The target was a nucleotidyltransferase family protein from Alphaproteobacteria: MTPGEVEALVQRLAPDLDAFAAPWSLIGSGALILLGVPLEDAADLDVVTGVDGAQRLRAAWSGWLEAGEAKAPDGPFRSADFARYLTPWGPVEVMGGLKVRGRLLDVPVGVPPAAEQLRILKLFGRPKDLDKAARLEAWLAAG

The starting design was a 76-residue minibinder: MTEAEKLQRRILREYNRNGASKKFKELMKELEEKHPEDYQEILDAVLEGKELKSGDPRLFVAMSLLLRVYRYYFQQ

In silico complex, binder last:
Amino acid sequence: MTPGEVEALVQRLAPDLDAFAAPWSLIGSGALILLGVPLEDAADLDVVTGVDGAQRLRAAWSGWLEAGEAKAPDGPFRSADFARYLTPWGPVEVMGGLKVRGRLLDVPVGVPPAAEQLRILKLFGRPKDLDKAARLEAWLAAG
Amino acid sequence: MTEAEKLQRRILREYNRNGASKKFKELMKELEEKHPEDYQEILDAVLEGKELKSGDPRLFVAMSLLLRVYRYYFQQ
């Protein structure tokens, strides 16, 4: 998704997120784009919510649910309820009850600030997360 | 660039560095008090999904998200 597509996707879905997934948070490349970080694209919109919020979204977005169960990624993080949706405006990942090293991830509500996104990327710690963290650090230092 | 847009960009910079800080709260209050029409347009987008008629659409989307943050932490 281009930056404009990410913006359109979040504007379309925010009412549903408010109605069904509150409290919810955005992380990852999509969230960075929304904060004005000059990324070229994002593969999807990454939503963090509680297990109950994730379950309500499964009901509301059942027609967009991607077939097959997504496998938990290798690494220090797990979601109690993970789903991927192919919406008319772009792909969305929903992480219900996201834990890192066995602890529930404490994330500011809404769009966590760039400094908090940096902390989260470092906690995830995959090579692609660390590459993104380095770009984000440079952007914060330049600004 | 309008004075309201300058303040919005200042708010976004403050938020990105310090989050929902005391300064962020003060700047959001300044936007509401000194630029009530711009503030109301953002609030209408949050509550009713209305689109910006003019200005920078990226800044508008960012501000709608920051208004959600402001309302959650400081208004109710």

The site on the target combined a hydrophobic patch (Leu34, Leu35, Val111, Pro112, Pro113, Trp139) with exposed backbone and two acidic residues, Glu7 and Asp18. The binder met it with Tyr15, Asn16 and Arg17 from helix 1, and Arg58, Val61, Leu65, Arg68, Tyr72 and Tyr73 from helix 4. Below, residues belong to the binder unless assigned to the target. All structures and binding effects were computed, and none was tested experimentally.

The first candidate, Pro57→Arg + Phe60→Met, had improved predicted affinity. In helix 4, Arg57 only grazed target Ala8 and Gln11, while Met60 gave up the phenylalanine's faint touch on that glutamine. These contacts did not explain the gain, though removing proline may have suited the helix. Both swaps were kept.

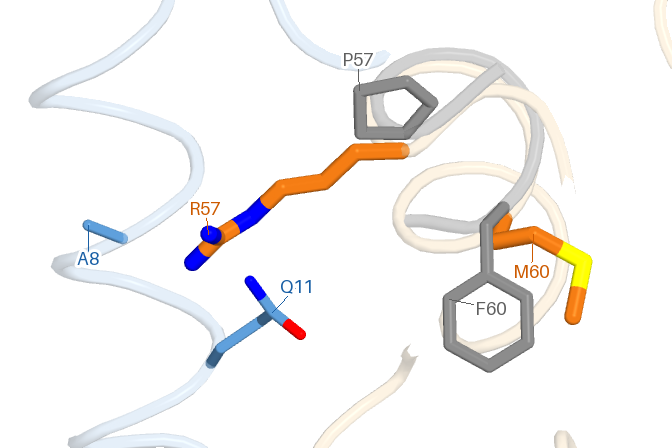
Pro57→Arg + Phe60→Met near target Ala8 and Gln11, with old side chains gray, new ones orange and target residues blue. Each close-up shows one of several predicted models, with close polar atoms joined by dashes; the text counts only contacts that most of the models share.

The complex bearing Leu12→Arg + Leu65→Phe was predicted to be much looser than with the best design so far. Arg12 still lay against target Leu35, and Phe65 added target Val10 to the leucine's partners, Leu34 and Val111. However, Arg68 left target Trp24, and Tyr73 lost its hydrogen bond to the backbone of target Val109. The larger ring may have displaced helix 4, or a charge may have been unwelcome beside target Leu35.

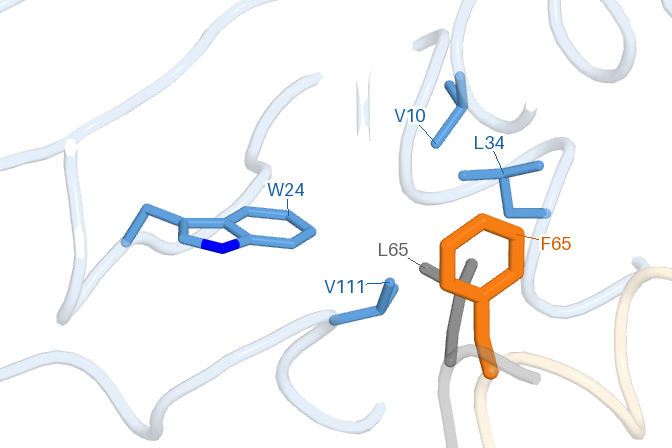
Leu65→Phe with target Val10, Trp24, Leu34 and Val111.

Lys22→Glu + Met28→Phe + Leu52→Pro weakened modeled binding. Neither helix 2 position, 22 or 28, engaged the target before or after. Loop residue 52 lost its light contact with target Gln11, and the Tyr73 hydrogen bond disappeared again, suggesting an indirect effect on the binder's shape.

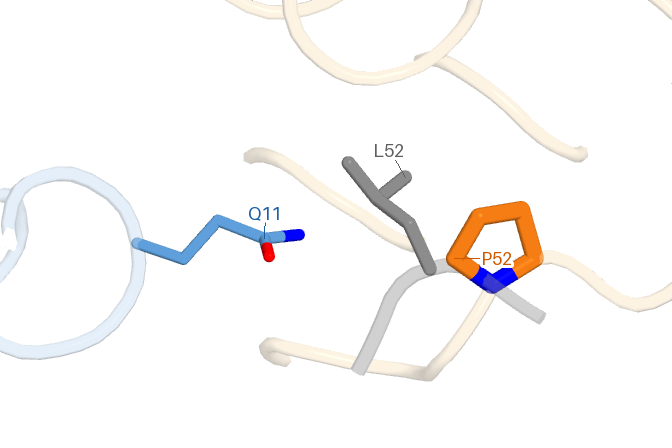
Leu52→Pro with target Gln11.

With Tyr15→Gln + Asn16→Asp introduced, predicted affinity fell sharply, and the binder could not be placed reliably. Tyr15 had rested on target Leu35, Pro112 and Pro113, while Asn16 had hydrogen-bonded to the backbone of target Leu35 and Ala114. Glutamine offers no ring for packing, and aspartate cannot donate a side-chain hydrogen bond, so either swap could have been responsible.

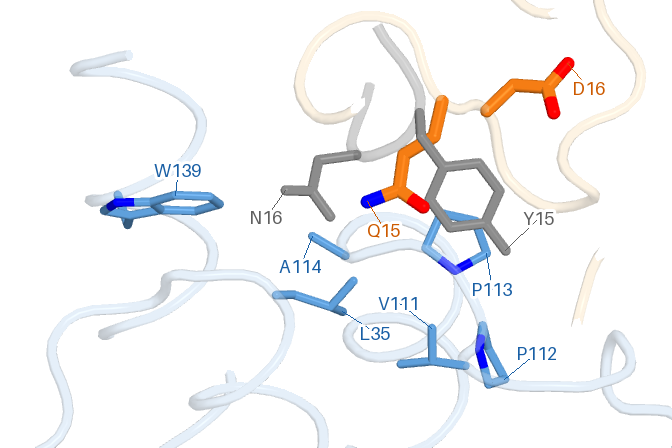
Tyr15→Gln + Asn16→Asp laid onto the earlier pose, with target Leu35, Pro112, Pro113 and Ala114.

Modeling suggested that, upon Leu52→Ile + Arg68→Gln + Tyr73→Arg, the binder lost much of its affinity. None of the new side chains held on to the target. Gone were the Arg68 salt bridge to target Asp18, its packing against target Trp24, and the Tyr73 hydrogen bond. A new salt bridge from Arg57 to target Glu7 apparently could not compensate.

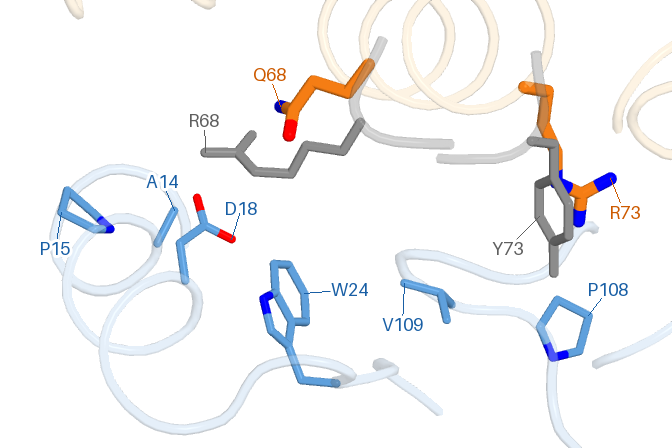
Arg68→Gln + Tyr73→Arg with target Asp18, Trp24 and Val109.

For Val46→Arg + Leu65→Val, the computed binding verdict was unfavorable. Position 46, in helix 3, traded a marginal contact with target Asp18 for one with target Gln11. Val65 reached target Val111 but no longer Leu34, and the binder shifted, drawing Leu12 and Asn16 out of their packing with target Leu35. Valine was probably too short for this hydrophobic spot.

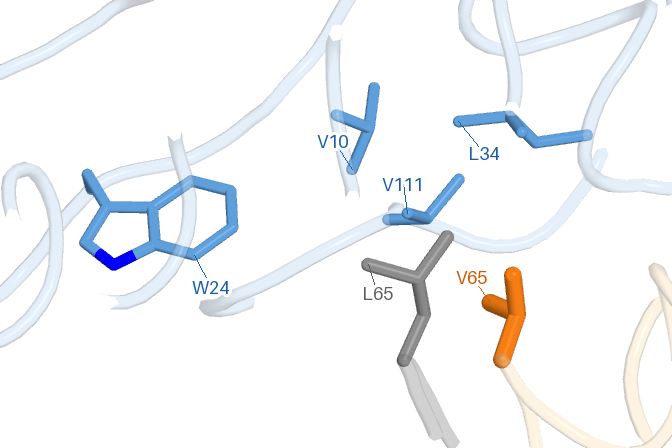
Leu65→Val with target Val10, Trp24, Leu34 and Val111.

Predicted affinity for Gly19→Glu + Leu52→Asp was compromised. These loop positions had brushed target Pro113 and Gln11, respectively, and neither acidic replacement found a partner. Tyr73 actually gained packing against target Val109, so the contacts gave no clear explanation.

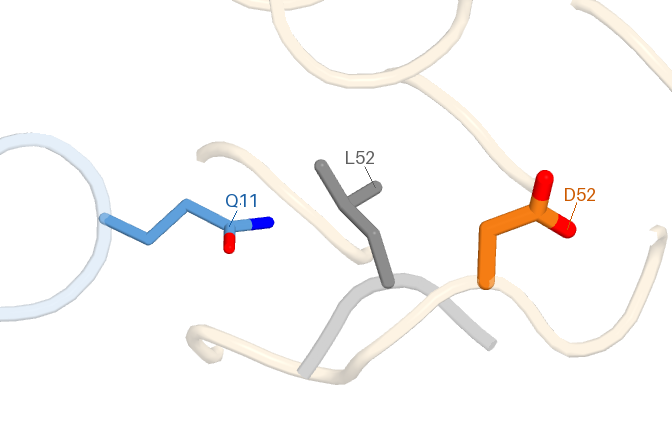
Leu52→Asp with target Gln11.

The candidate bearing Tyr15→Phe + Arg58→Lys was expected to form a tighter complex than the best design so far. Lacking the hydroxyl, Phe15 lost a hydrogen bond to the backbone of target Val111, but packed against that residue and kept the ring's other partners. Lys58 stayed against target Glu7 without the salt bridge, and Tyr73 gained packing with target Val109. Better nonpolar fit may have outweighed the lost polar bonds. Both swaps were carried forward, their contributions unresolved.

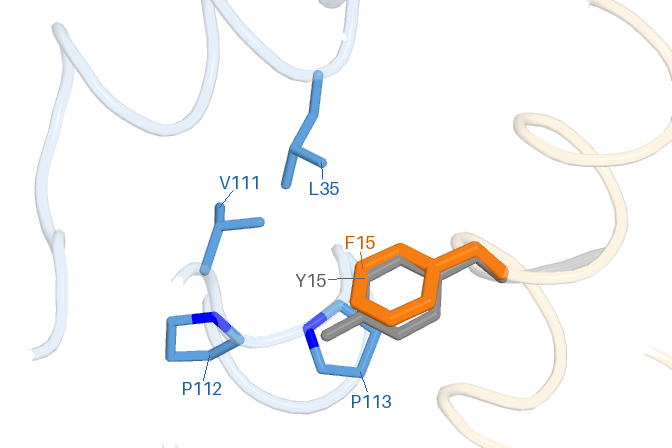
Tyr15→Phe with target Leu35, Val111, Pro112 and Pro113.

Arg10→Lys + Gly49→Pro + Tyr72→Arg greatly weakened predicted binding. Position 10 remained out of contact, Pro49 settled against target Pro15, and Arg72 still met target Val109 as the tyrosine had. Yet Lys58, Arg68 and Tyr73 all lost packing, suggesting that the stiffer loop or the new charge had disturbed the seating of helix 4.

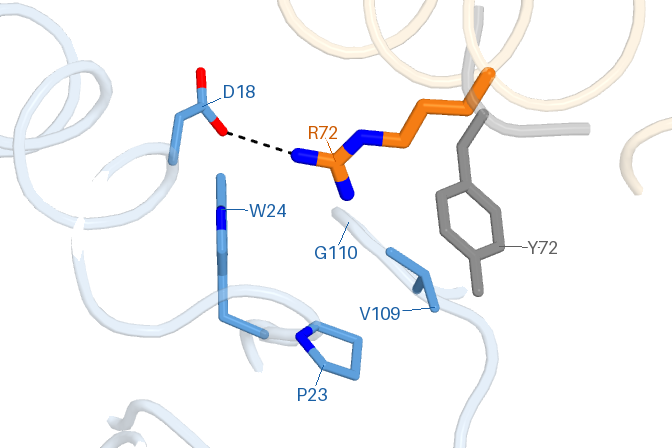
Tyr72→Arg with target Pro23, Trp24 and Val109.

With Gly19→Val + Leu65→Val introduced, modeled affinity dropped steeply. Val19 lost the glycine's slight touch on target Pro113, and Val65 again fell short of target Leu34. Asn16 also parted from target Trp139, and Val61 from target Gln11. This supported leucine at 65, although valine was never tried alone.

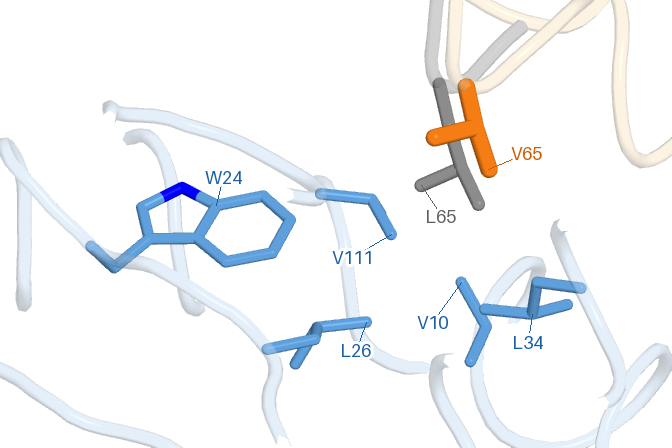
Leu65→Val with target Val10, Leu26, Leu34 and Val111.

Modeling indicated that, upon Asn16→Asp + Val61→Leu, the binder suffered a large loss of affinity, with no dependable bound arrangement. Asn16 had hydrogen-bonded to the backbone of target Leu35 beside Trp139, plausibly a poor setting for a negative charge. Val61 had fitted against target Glu7 and Gln11, where leucine may have been too bulky.

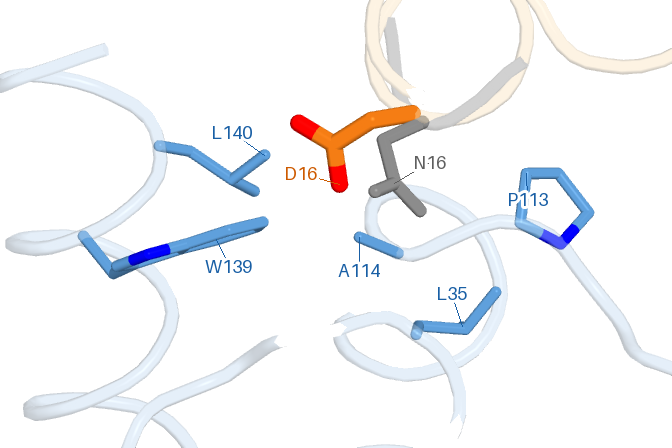
Asn16→Asp laid onto the earlier pose, with target Leu35, Ala114 and Trp139.

For Arg13→Thr + Phe15→Leu, the predicted verdict was strongly unfavorable, and the binder's placement was uncertain. Arg13 had hydrogen-bonded to the backbone of target Gly143, and Phe15 had covered the patch around target Pro112 and Pro113. Flat aromatic rings stack well against prolines, so leucine may have been hydrophobic enough but poorly shaped.

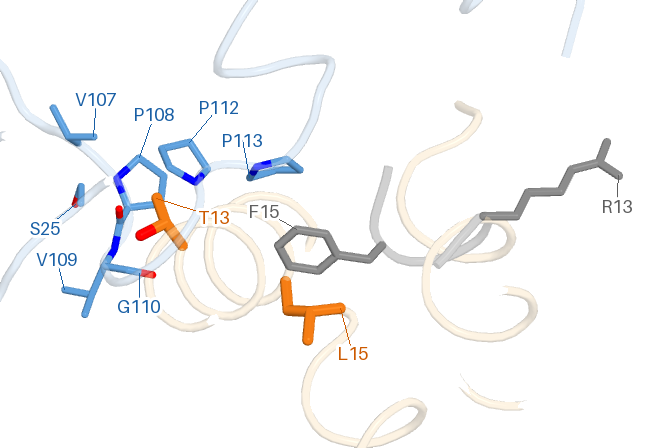
Arg13→Thr + Phe15→Leu laid onto the earlier pose, with target Val109, Pro112 and Pro113.

Computed affinity for Arg13→Leu + Arg68→Lys was severely compromised. Lys68 preserved both the salt bridge to target Asp18 and the contact with target Trp24. Leu13, however, could not hydrogen-bond to target Gly143, and Tyr73 lost its packing with target Val109. These modest changes only partly explained so large a drop.

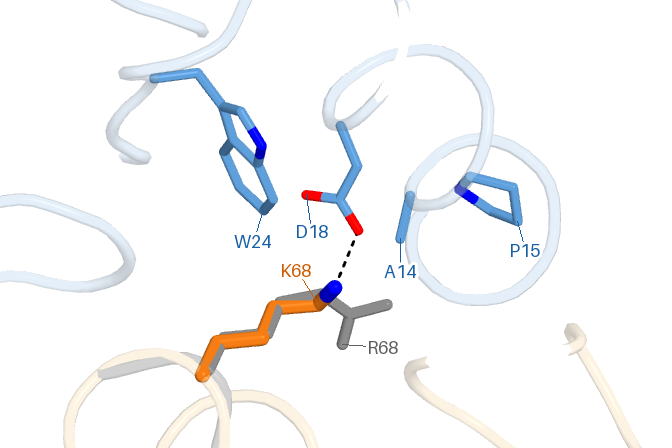
Arg68→Lys with target Ala14, Pro15, Asp18 and Trp24.

The complex bearing Leu12→Ile + Lys58→Arg was modeled as looser than with the best design so far. Position 12 only skimmed target Leu35 either way, and Arg58 restored the salt bridge to target Glu7. Some contacts formed elsewhere, but Asn16 left target Trp139, Val61 left target Gln11, and Tyr73 lost its hydrogen bond. An added salt bridge thus did not guarantee a better candidate.

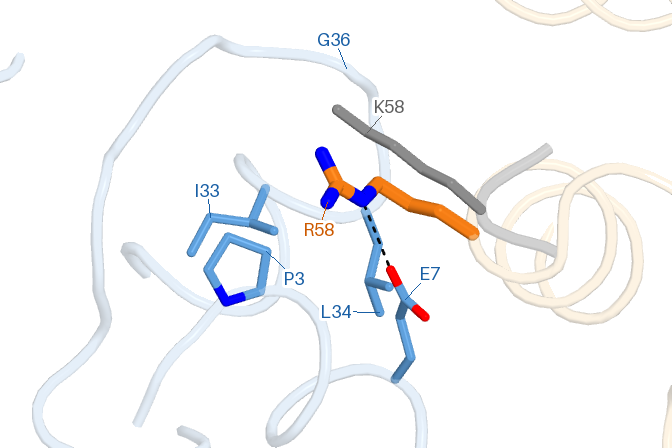
Lys58→Arg with target Pro3, Glu7 and Ile33.

Phe15→Tyr + Asn16→Gln + Lys22→Glu strengthened predicted binding. Tyr15 regained the hydrogen bond to target Val111 while retaining all the phenylalanine's packing. Gln16, a longer neutral amide, kept the bond to target Leu35 and the contact with Trp139, adding packing on that leucine and a backbone-to-backbone bond with target Ala114. Glu22 made no lasting contact. Arg17 also bonded to the backbone of target Leu140, and Tyr72 reached target Pro23. The helix 1 swaps seemed the likelier contributors, and all three were kept.

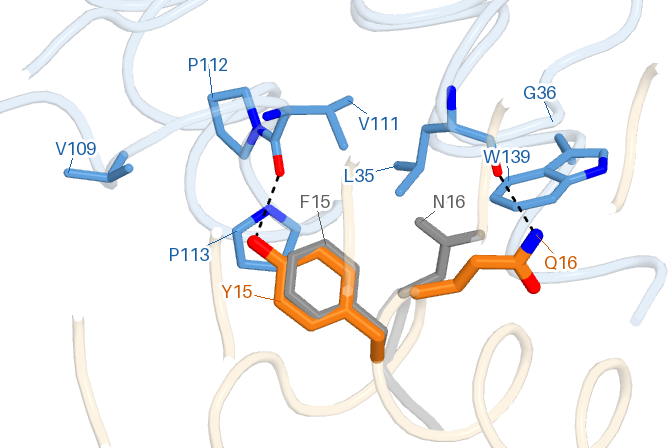
Phe15→Tyr + Asn16→Gln with target Leu35, Val111, Pro113 and Trp139.

With Arg13→Phe + Arg68→Pro introduced, expected affinity plunged, and no trustworthy pose emerged. Arg13 had no stable partner by then, but Arg68 had still engaged target Asp18 and Trp24. Proline removed that charge and, lacking a backbone NH, probably distorted helix 4 too.

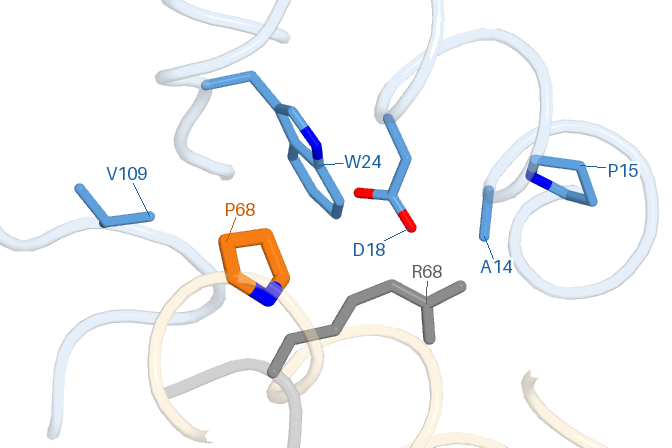
Arg68→Pro laid onto the earlier pose, with target Asp18, Trp24 and Val109.

The best design overall carried Asn16→Gln + Lys22→Glu + Pro57→Arg + Arg58→Lys + Phe60→Met, with position 15 back at tyrosine. Its interface was modeled with confidence, and it was predicted to bind far better than the starting design.

Its sequence was: MTEAEKLQRRILREYQRNGASEKFKELMKELEEKHPEDYQEILDAVLEGKELKSGDRKLMVAMSLLLRVYRYYFQQ

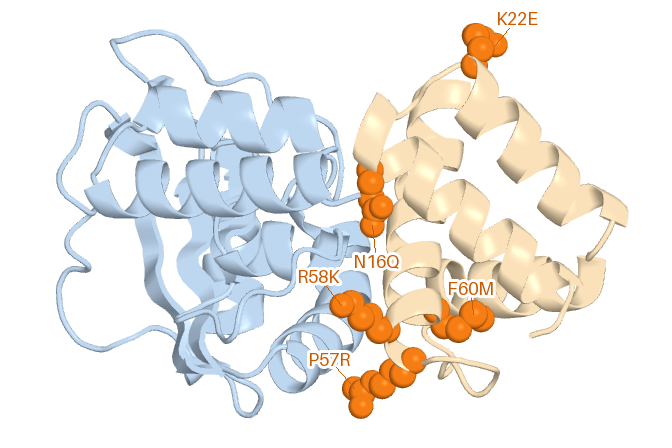
The final complex, with the target pale blue, the binder pale orange and side chains that differ from the start as orange spheres.

Against this target, the predictions favored two cooperating helices, though no swap was tried alone. Helix 1 did best with an aromatic ring at 15 over the target's prolines, a neutral amide at 16 for the backbone of target Leu35, and Arg17 reaching target Leu140. Helix 4 did best with Lys58 and a compact Val61 against target Glu7, a leucine at 65 spanning target Leu34 and Val111, Arg68 at target Asp18 and Trp24, and tyrosines at 72 and 73 around target Val109. The predictions argued against losing the ring at 15, placing an acid at 16, enlarging or shrinking Leu65, replacing Arg68, or exchanging either helix 4 contact tyrosine for arginine.